User: The target is the lysozyme inhibitor LprI-like N-terminal domain-containing protein from Bordetella.

Target sequence: MNACEAAIGNQPRTAMQACLSSRLKNAQENLQRAYARARDELKAIDSSATPHALQALKASRESFNVFMDKECKRQGAAMLGGSGSGDVELACQVALTRWRADALRQD

Starting minibinder: SEITEEELIRNYEEAMAAIAKFIAAVEAESDGGGSEESRKGIRAARRIMRKMREEFLEQLKKLRES

Computed backbone of the complex, before any changes:
């Protein structure tokens, strides 16, 4: 059960979409800050390995985006065509975006 | 409107392939002397893969019982 389900109670489905979209925007902003921090730390090290590490960070970022797209669509599809499939997909994106940001910060 | 068993399997395989590619990209970074951040990311991604497999098996069971 996602946190927006608890927050909106019996409100209409449009309230669910608004809640999830707002949390996704916040999670995306946090992830962008985490990527910026990781990039800046590599640049501050300024070793002969820094260019390769920056390229690898970019590649892993791109691979994460593809993974999130595929997995969240998989979860939405598992709703068997129900009207809540979009909510499930958005909730998945919120969760994975938060997870990625947390993983990058836990260094 | 209902998902077929074949579609459920395909969606799972595509998601698993994508996370495997993500892990491979992070492991390539580690070959150059990888950071603790990279290693934490790999461990976390592998935990997600296990959860994906568990969810897939449960969904497959539910579909076959319906």
């Amino acid at each position: 059960m996602n946190a927006c389900e608890a927050a909106i109670g019996n409100q209409p489905r449009t309230a669910m979409q608004a809640c999830l979209s707002s949390r996704l925007k916040n999670a995306q902003e946090n992830l962008q800050r985490a990527y910026a921090r990781a990039r800046d730390e590599l640049k501050a090290i300024d070793s002969s390995a820094t260019p390769h590490a920056l390229q690898a960070l970019k590649a892993s970022r791109e691979s994460f985006n593809v993974f999130m797209d595929k997995e969240c669509k998989r979860q939405g599809a598992a709703m068997l065509g129900g009207s809540g499939s979009g909510d499930v997909e958005l909730a998945c994106q919120v969760a994975l975006t938060r997870w990625r940001a947390d993983a990058l910060r836990q260094d | 409107s209902e998902i077929t068993e074949e579609e459920l399997i395909r969606n799972y395989e595509e998601a698993m392939a994508a996370i495997a590619k993500f892990i491979a990209a992070v492991e390539a970074e580690s070959d150059g002397g990888g950071s603790e951040e990279s290693r934490k990311g790999i461990r976390a991604a592998r935990r997600i893969m296990r959860k994906m497999r568990e969810e897939f098996l449960e969904q497959l069971k539910k579909l076959r019982e319906s």

Every structure and outcome here is computed by a prediction model, not measured in an experiment. What does A15P/I19L/G32A do to the binder?

Reply: Computed binding goes up, and this candidate becomes the template for further changes. In the binder's first helix, Pro15 lies against target Lys70 and Glu71 as alanine did, and Leu19 takes over isoleucine's contact with target Phe67. Position 32 has no steady partner either way. Binder Tyr12 gains a hydrogen bond to target Arg74, suggesting a subtle adjustment in fit, but no single change can be credited.

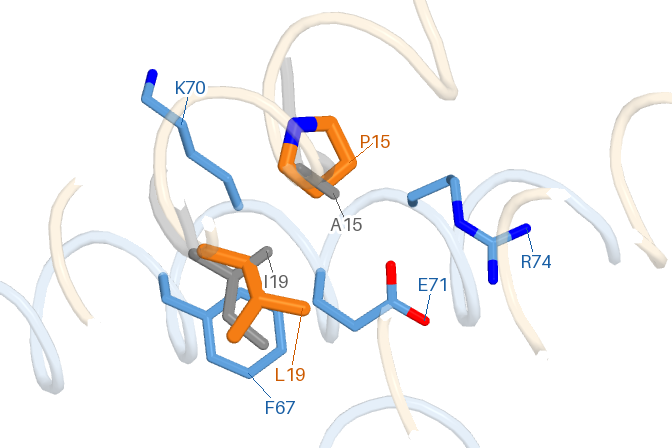
A15P/I19L beside target Phe67, Lys70 and Glu71, with old side chains gray, new ones orange and target residues blue. These views use one predicted model apiece and draw its polar contacts as dashes; the text follows the consensus of the predictions, so the two can differ.

User: What about P15D/E29P/I48A?

Reply: The modelled interface deteriorates sharply, leaving no reliable bound arrangement. Aspartate may be repelled by target Glu71, proline may distort the helix where binder Glu29 meets target Ala56 and Leu57, and alanine offers target Trp99 less surface than binder Ile48 does.

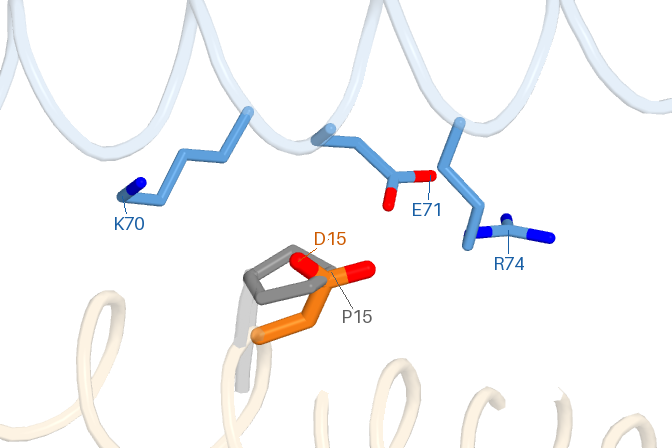
P15D laid onto the template's pose, near target Lys70, Glu71 and Arg74.

User: And E14N/A18G/F22L?

Reply: Computed binding goes down steeply, and the binder's placement becomes uncertain. In the template, Phe22 nestles among target Ser60, Ser63, Phe64, Trp99 and Arg100, while Ala18 meets target Val66 and Phe67. Leucine may underfill the first site and glycine may loosen the helix. Binder Glu14 has only a glancing contact with target Lys70 to lose.

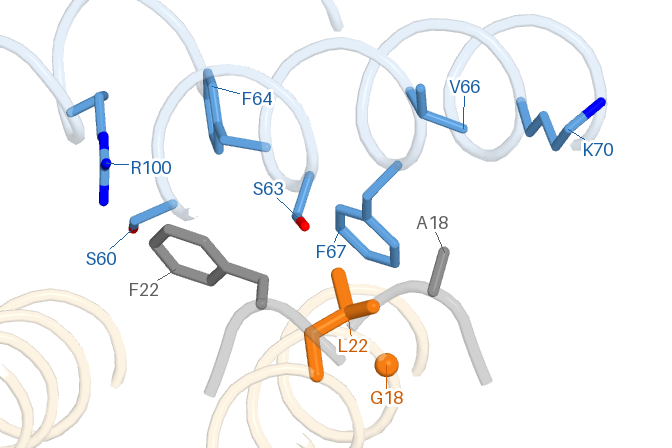
A18G/F22L with target Ser63, Phe64, Val66 and Phe67.

User: How does L19V/A44E/A45V fare?

Reply: It is predicted to destabilize the complex greatly. Binder Val19 still touches target Phe67, and second-helix Glu44 and Val45 still touch target Trp99, so the contacts explain little. Valine's weak helix preference or a charge beside the indole ring could contribute.

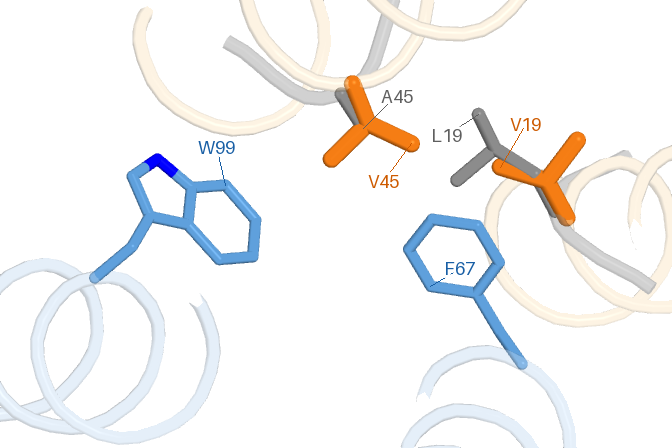
L19V/A45V with target Phe67 and Trp99.

User: What happens with E14Y alone?

Reply: Computed binding goes far down, with no dependable docking. Although binder Glu14 only brushes target Lys70 in this template, its negative charge may matter there, or the bulky ring may fit poorly.

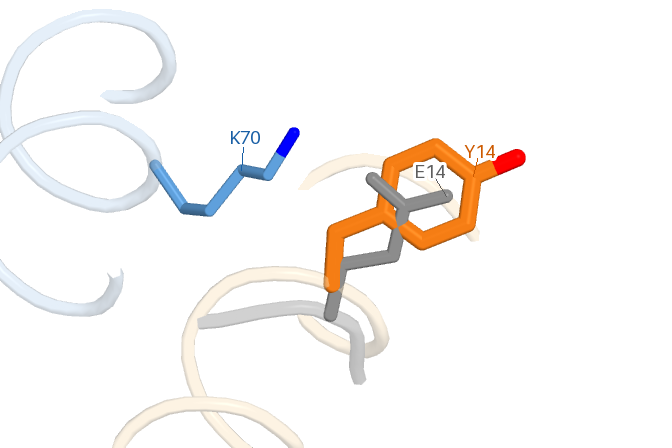
E14Y beside target Lys70.

User: What about P15R/E29W/A44L?

Reply: The modelled interface deteriorates severely, and the new contacts cannot be trusted. All three side chains grow where the template already touches the target, at its Lys70 and Glu71, Ala56 and Leu57, and Trp99 respectively. Crowding is plausible, as is repulsion between the arginine and target Lys70.

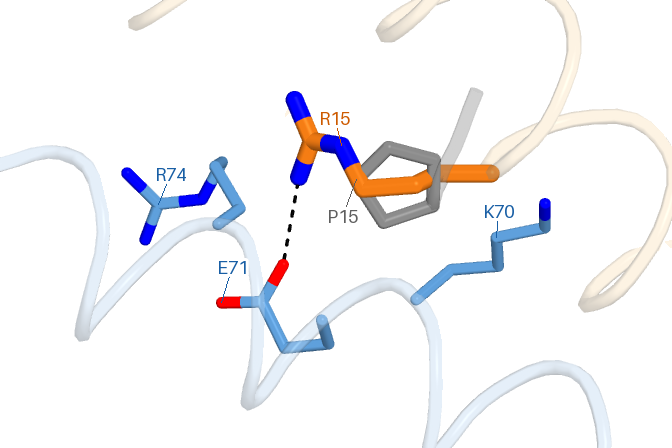
P15R near target Lys70, Glu71 and Arg74.

User: What does E37K do?

Reply: It is predicted to stabilize the complex and joins the template. In the binder's second helix, Glu37 sits against target Gln106 and the like-charged Asp107. Lysine instead forms a salt bridge with target Glu41 and rests against Leu104, so the benefit probably comes from trading repulsion for attraction.

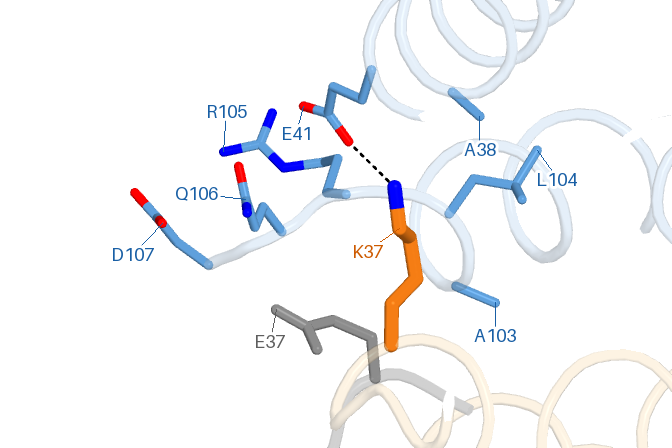
E37K with target Glu41, Leu104, Gln106 and Asp107.

User: And L19V/E29N/A44W?

Reply: Computed binding goes down sharply, and no clear pose emerges. Valine may cover target Phe67 less well than leucine, asparagine may miss binder Glu29's hydrogen bond to target Ser60, and tryptophan may crowd target Trp99. Their effects cannot be separated.

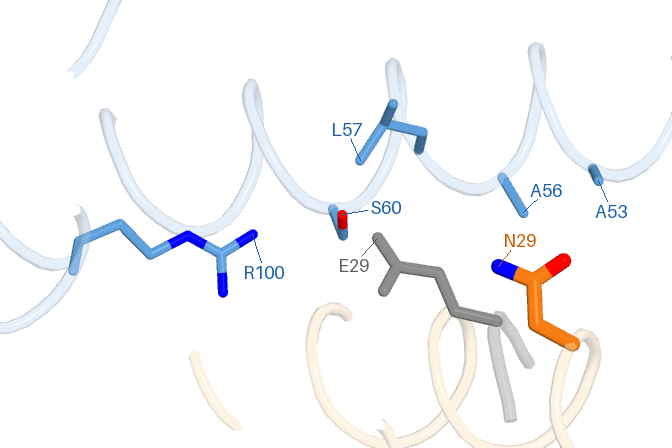
E29N near target Ala56, Leu57 and Ser60.

User: How about P15G/E29D/E55D?

Reply: This candidate is predicted to destabilize the complex severely, leaving its geometry unresolved. In the template, Glu29 hydrogen-bonds to target Ser60 and Glu55 forms a salt bridge with target Arg74. Aspartate keeps the charge but may lack the reach, while glycine removes the side chain lying against target Lys70 and Glu71.

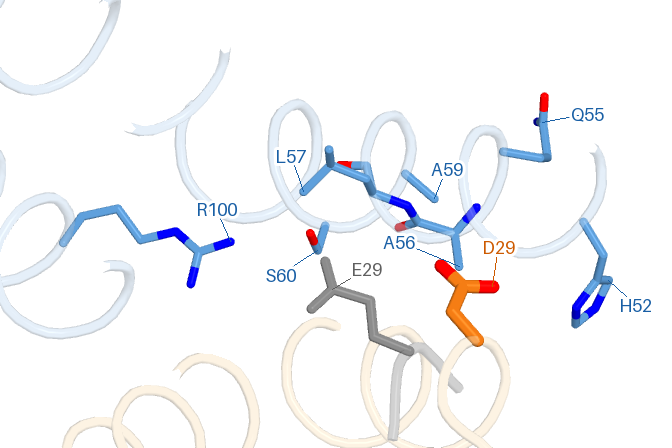
E29D laid onto the template's pose, near target Ala56, Leu57 and Ser60.

User: What comes of E14Y/A18Y/E29V?

Reply: The modelled interface deteriorates greatly, and the binder shifts. Its position 14 loses the salt bridge this template makes with target Lys70, and position 29 lets go of target Ala56, Leu57 and Ser60. Binder Tyr18 merely grazes target Phe67, where alanine fitted against both Val66 and Phe67, so the ring may be too large. Binder Ala44 also leaves target Trp99.

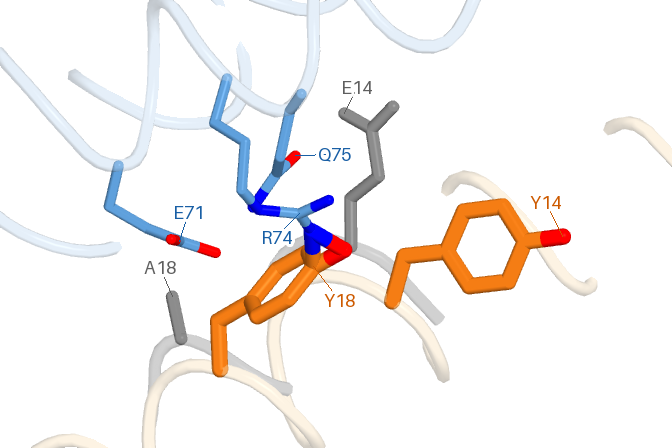
E14Y/A18Y with the old binder laid onto the new pose, showing target Glu71, Arg74 and Gln75.

User: What about G41Q?

Reply: Computed binding goes up, and the change is carried forward. Binder Gly41 has no steady target contact, whereas glutamine reaches from the second helix to target Trp99 and Ala103 and hydrogen-bonds to Arg100. It likely fills unused space, and may also steady the helix.

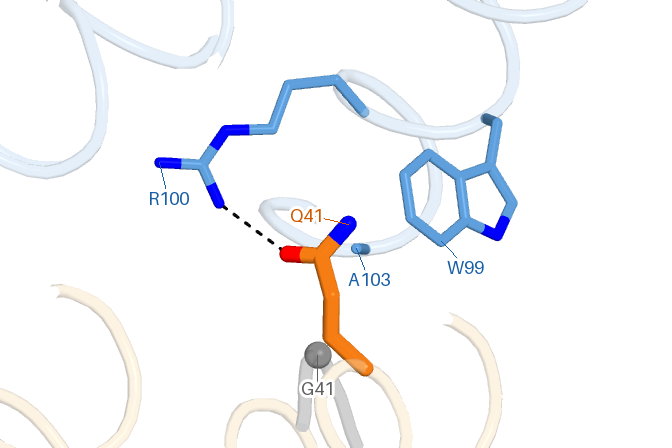
G41Q with target Trp99, Arg100 and Ala103.

User: And P15W/A18F/K37F?

Reply: Computed binding goes down heavily, with no credible placement. Large rings replace the compact binder residues facing target Val66, Phe67, Lys70 and Glu71, and may hold the helices apart. Phenylalanine also cannot make binder Lys37's hydrogen bond to the backbone of target Leu104.

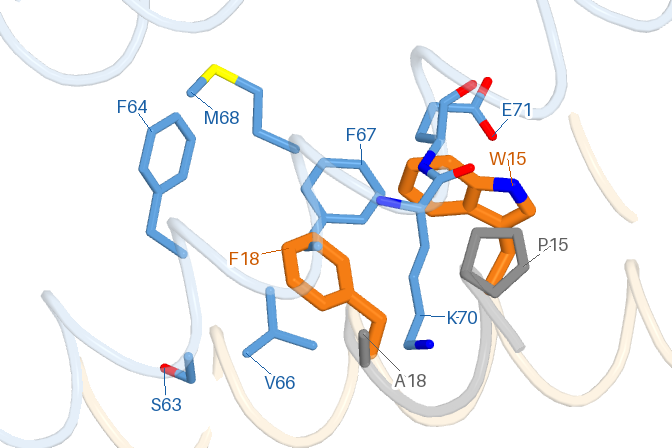
P15W/A18F laid onto the template's pose, near target Val66, Phe67, Lys70 and Glu71.

User: What does Y12F do?

Reply: The modelled interface is about as good as before, so the template keeps Tyr12. Without the hydroxyl, the hydrogen bond to target Arg74 disappears and the ring only skims that residue. The bond seems dispensable, or is offset by new contacts such as a salt bridge from binder Glu29 to target Arg100.

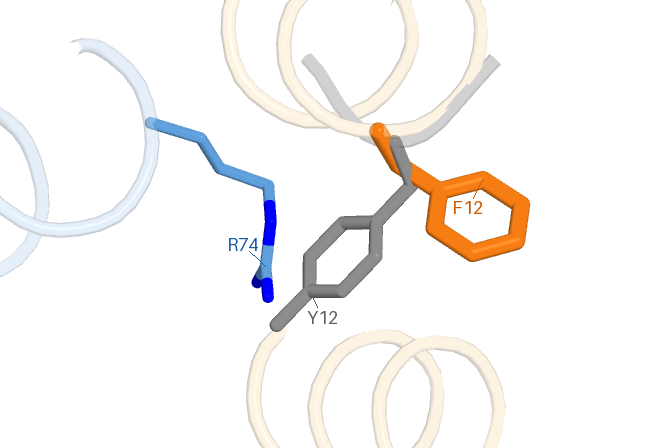
Y12F beside target Arg74.

User: How does K37E fare?

Reply: It is predicted to destabilize the complex, so lysine stays. Glutamate touches target Gln106 but gives up the hydrogen bond to the Leu104 backbone. This reversal supports a preference for a positive hydrogen-bond donor over an acid here.

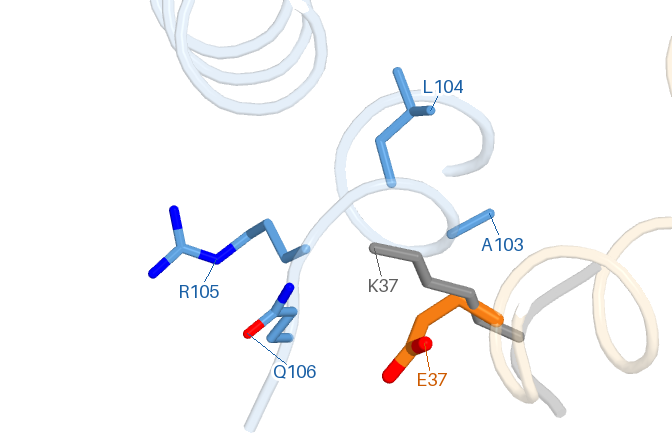
K37E near target Leu104 and Gln106.

User: What about Y12Q/Q41D/A45L?

Reply: Computed binding is essentially unchanged, and the template stands. Binder Gln12 and Asp41 lack their predecessors' hydrogen bonds to target Arg74 and Arg100, keeping only faint contacts. Binder Leu45 meets target Trp99 as alanine did, and binder Met52 gains contact with target Phe67. Nonpolar packing may make up for the lost bonds, so glutamine at 41 appears replaceable in this combination.

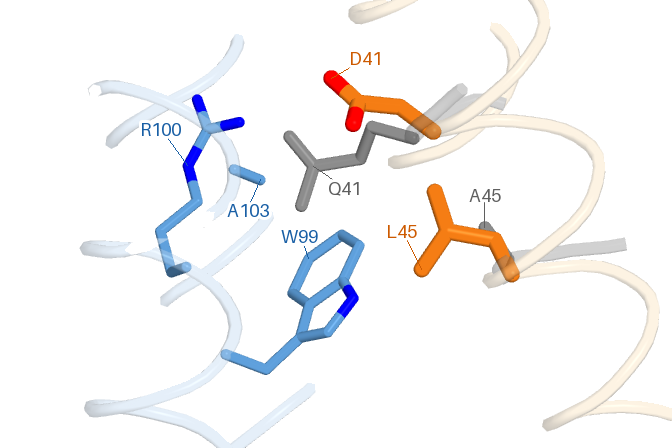
Q41D/A45L with target Trp99, Arg100 and Ala103.

User: And F22W/A25V/E29Y?

Reply: The modelled interface deteriorates. Binder Trp22 keeps phenylalanine's neighbors and adds a hydrogen bond to the backbone of target Ser60, while binder Val25 stays against target Ala59 and Ser60. Binder Tyr29 retains glutamate's packing but not its bond to target Ser60. The second helix loses contacts with target Leu104, Trp99 and Glu71, perhaps because the added bulk nudges it away.

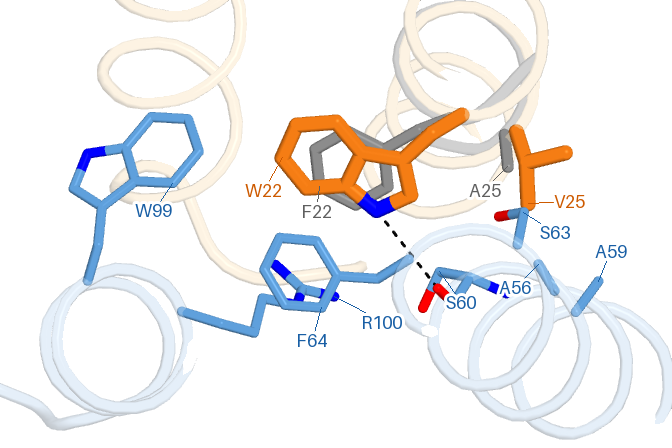
F22W/A25V among target Ala59, Ser60, Phe64 and Trp99.

User: What happens with P15N/F22L/E55K?

Reply: Computed binding goes far down, and the binder cannot be placed reliably. Lysine puts a positive charge where binder Glu55 pairs with target Arg74, leucine removes the ring beside target Phe64 and Trp99, and asparagine replaces proline's compact contact with target Lys70 and Glu71. Any of these could contribute.

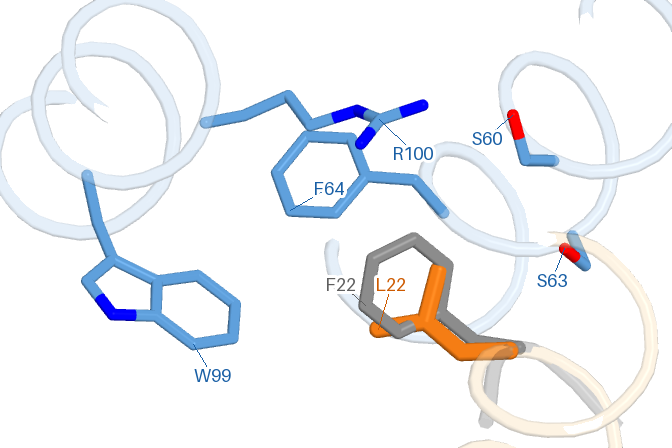
F22L laid onto the template's pose, among target Ser60, Phe64, Trp99 and Arg100.

User: How about N11M/A44S/I48Y?

Reply: The modelled interface improves, making this candidate the template. Where binder Asn11 hardly reaches target Arg74, methionine lies along Arg74, Ala77 and Ala78. Binder Ser44 keeps alanine's contact with target Trp99 and adds a hydrogen bond to it. Binder Tyr48 trades isoleucine's contact with that tryptophan for target Phe67, Glu71 and Leu96, and hydrogen-bonds to Glu71 and Gln75. A ring tipped with a hydroxyl seems suited to this partly polar patch, though the gain belongs to the three changes together.

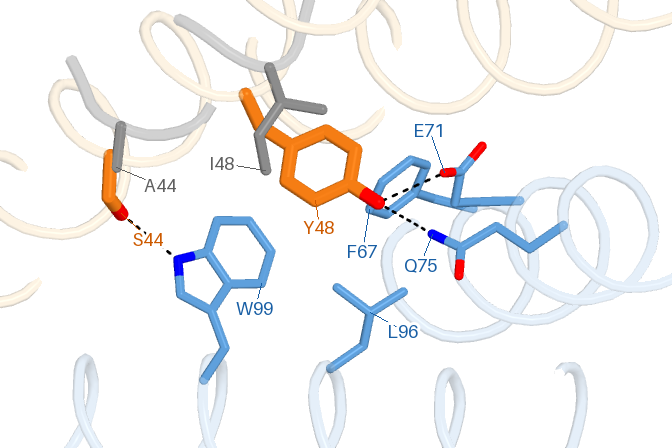
A44S/I48Y with target Phe67, Glu71, Gln75, Leu96 and Trp99.

User: What does F22E do?

Reply: It is predicted to destabilize the complex drastically, leaving no trustworthy pose. Binder Phe22 sits among target Ser60, Ser63, Phe64, Trp99 and Arg100. Losing its ring and burying a charge there probably costs more than the nearby arginine can repay.

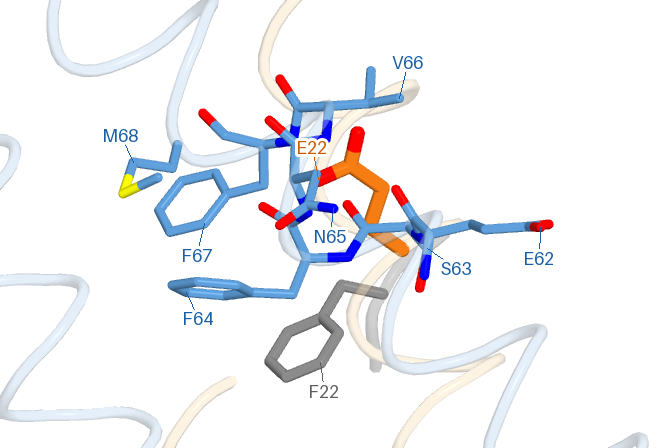
F22E laid onto the template's pose, near target Ser63, Phe64 and Phe67.

User: Which design comes out best, and what does this target want?

Reply: The best carries N11M/A15P/I19L/G32A/E37K/G41Q/A44S/I48Y, and its computed binding is far above the starting design's.

Final sequence: SEITEEELIRMYEEPMAALAKFIAAVEAESDAGGSEKSRKQIRSARRYMRKMREEFLEQLKKLRES

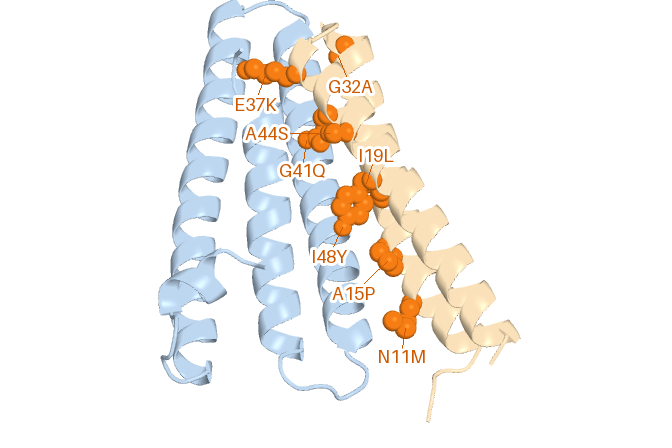
The final complex, with the target pale blue, the binder pale orange and side chains that differ from the start as orange spheres.

On the binder's first helix, the predictions favor phenylalanine at 22 against target Phe64 and Trp99, leucine at 19 on target Phe67, and compact residues at 15 and 18. Glutamates at 14 and 29 reach target Lys70 and Ser60, though 29 never changes alone.

On the second helix, they favor lysine at 37 near target Glu41 and Leu104, and glutamine over glycine at 41, both supported by single changes. Binder Met11, Ser44 and Tyr48 are favored as a group, extending packing and hydrogen bonding, while binder Glu55 keeps its pairing with target Arg74. The hydroxyl of binder Tyr12 appears optional.

The predictions argue most directly against glutamate at binder positions 22 and 37 and tyrosine at 14. Less certainly, since the evidence comes from combined changes, they favor avoiding bulk or glycine at 15 and 18, valine at 19, leucine at 22, and large or charged side chains at 44.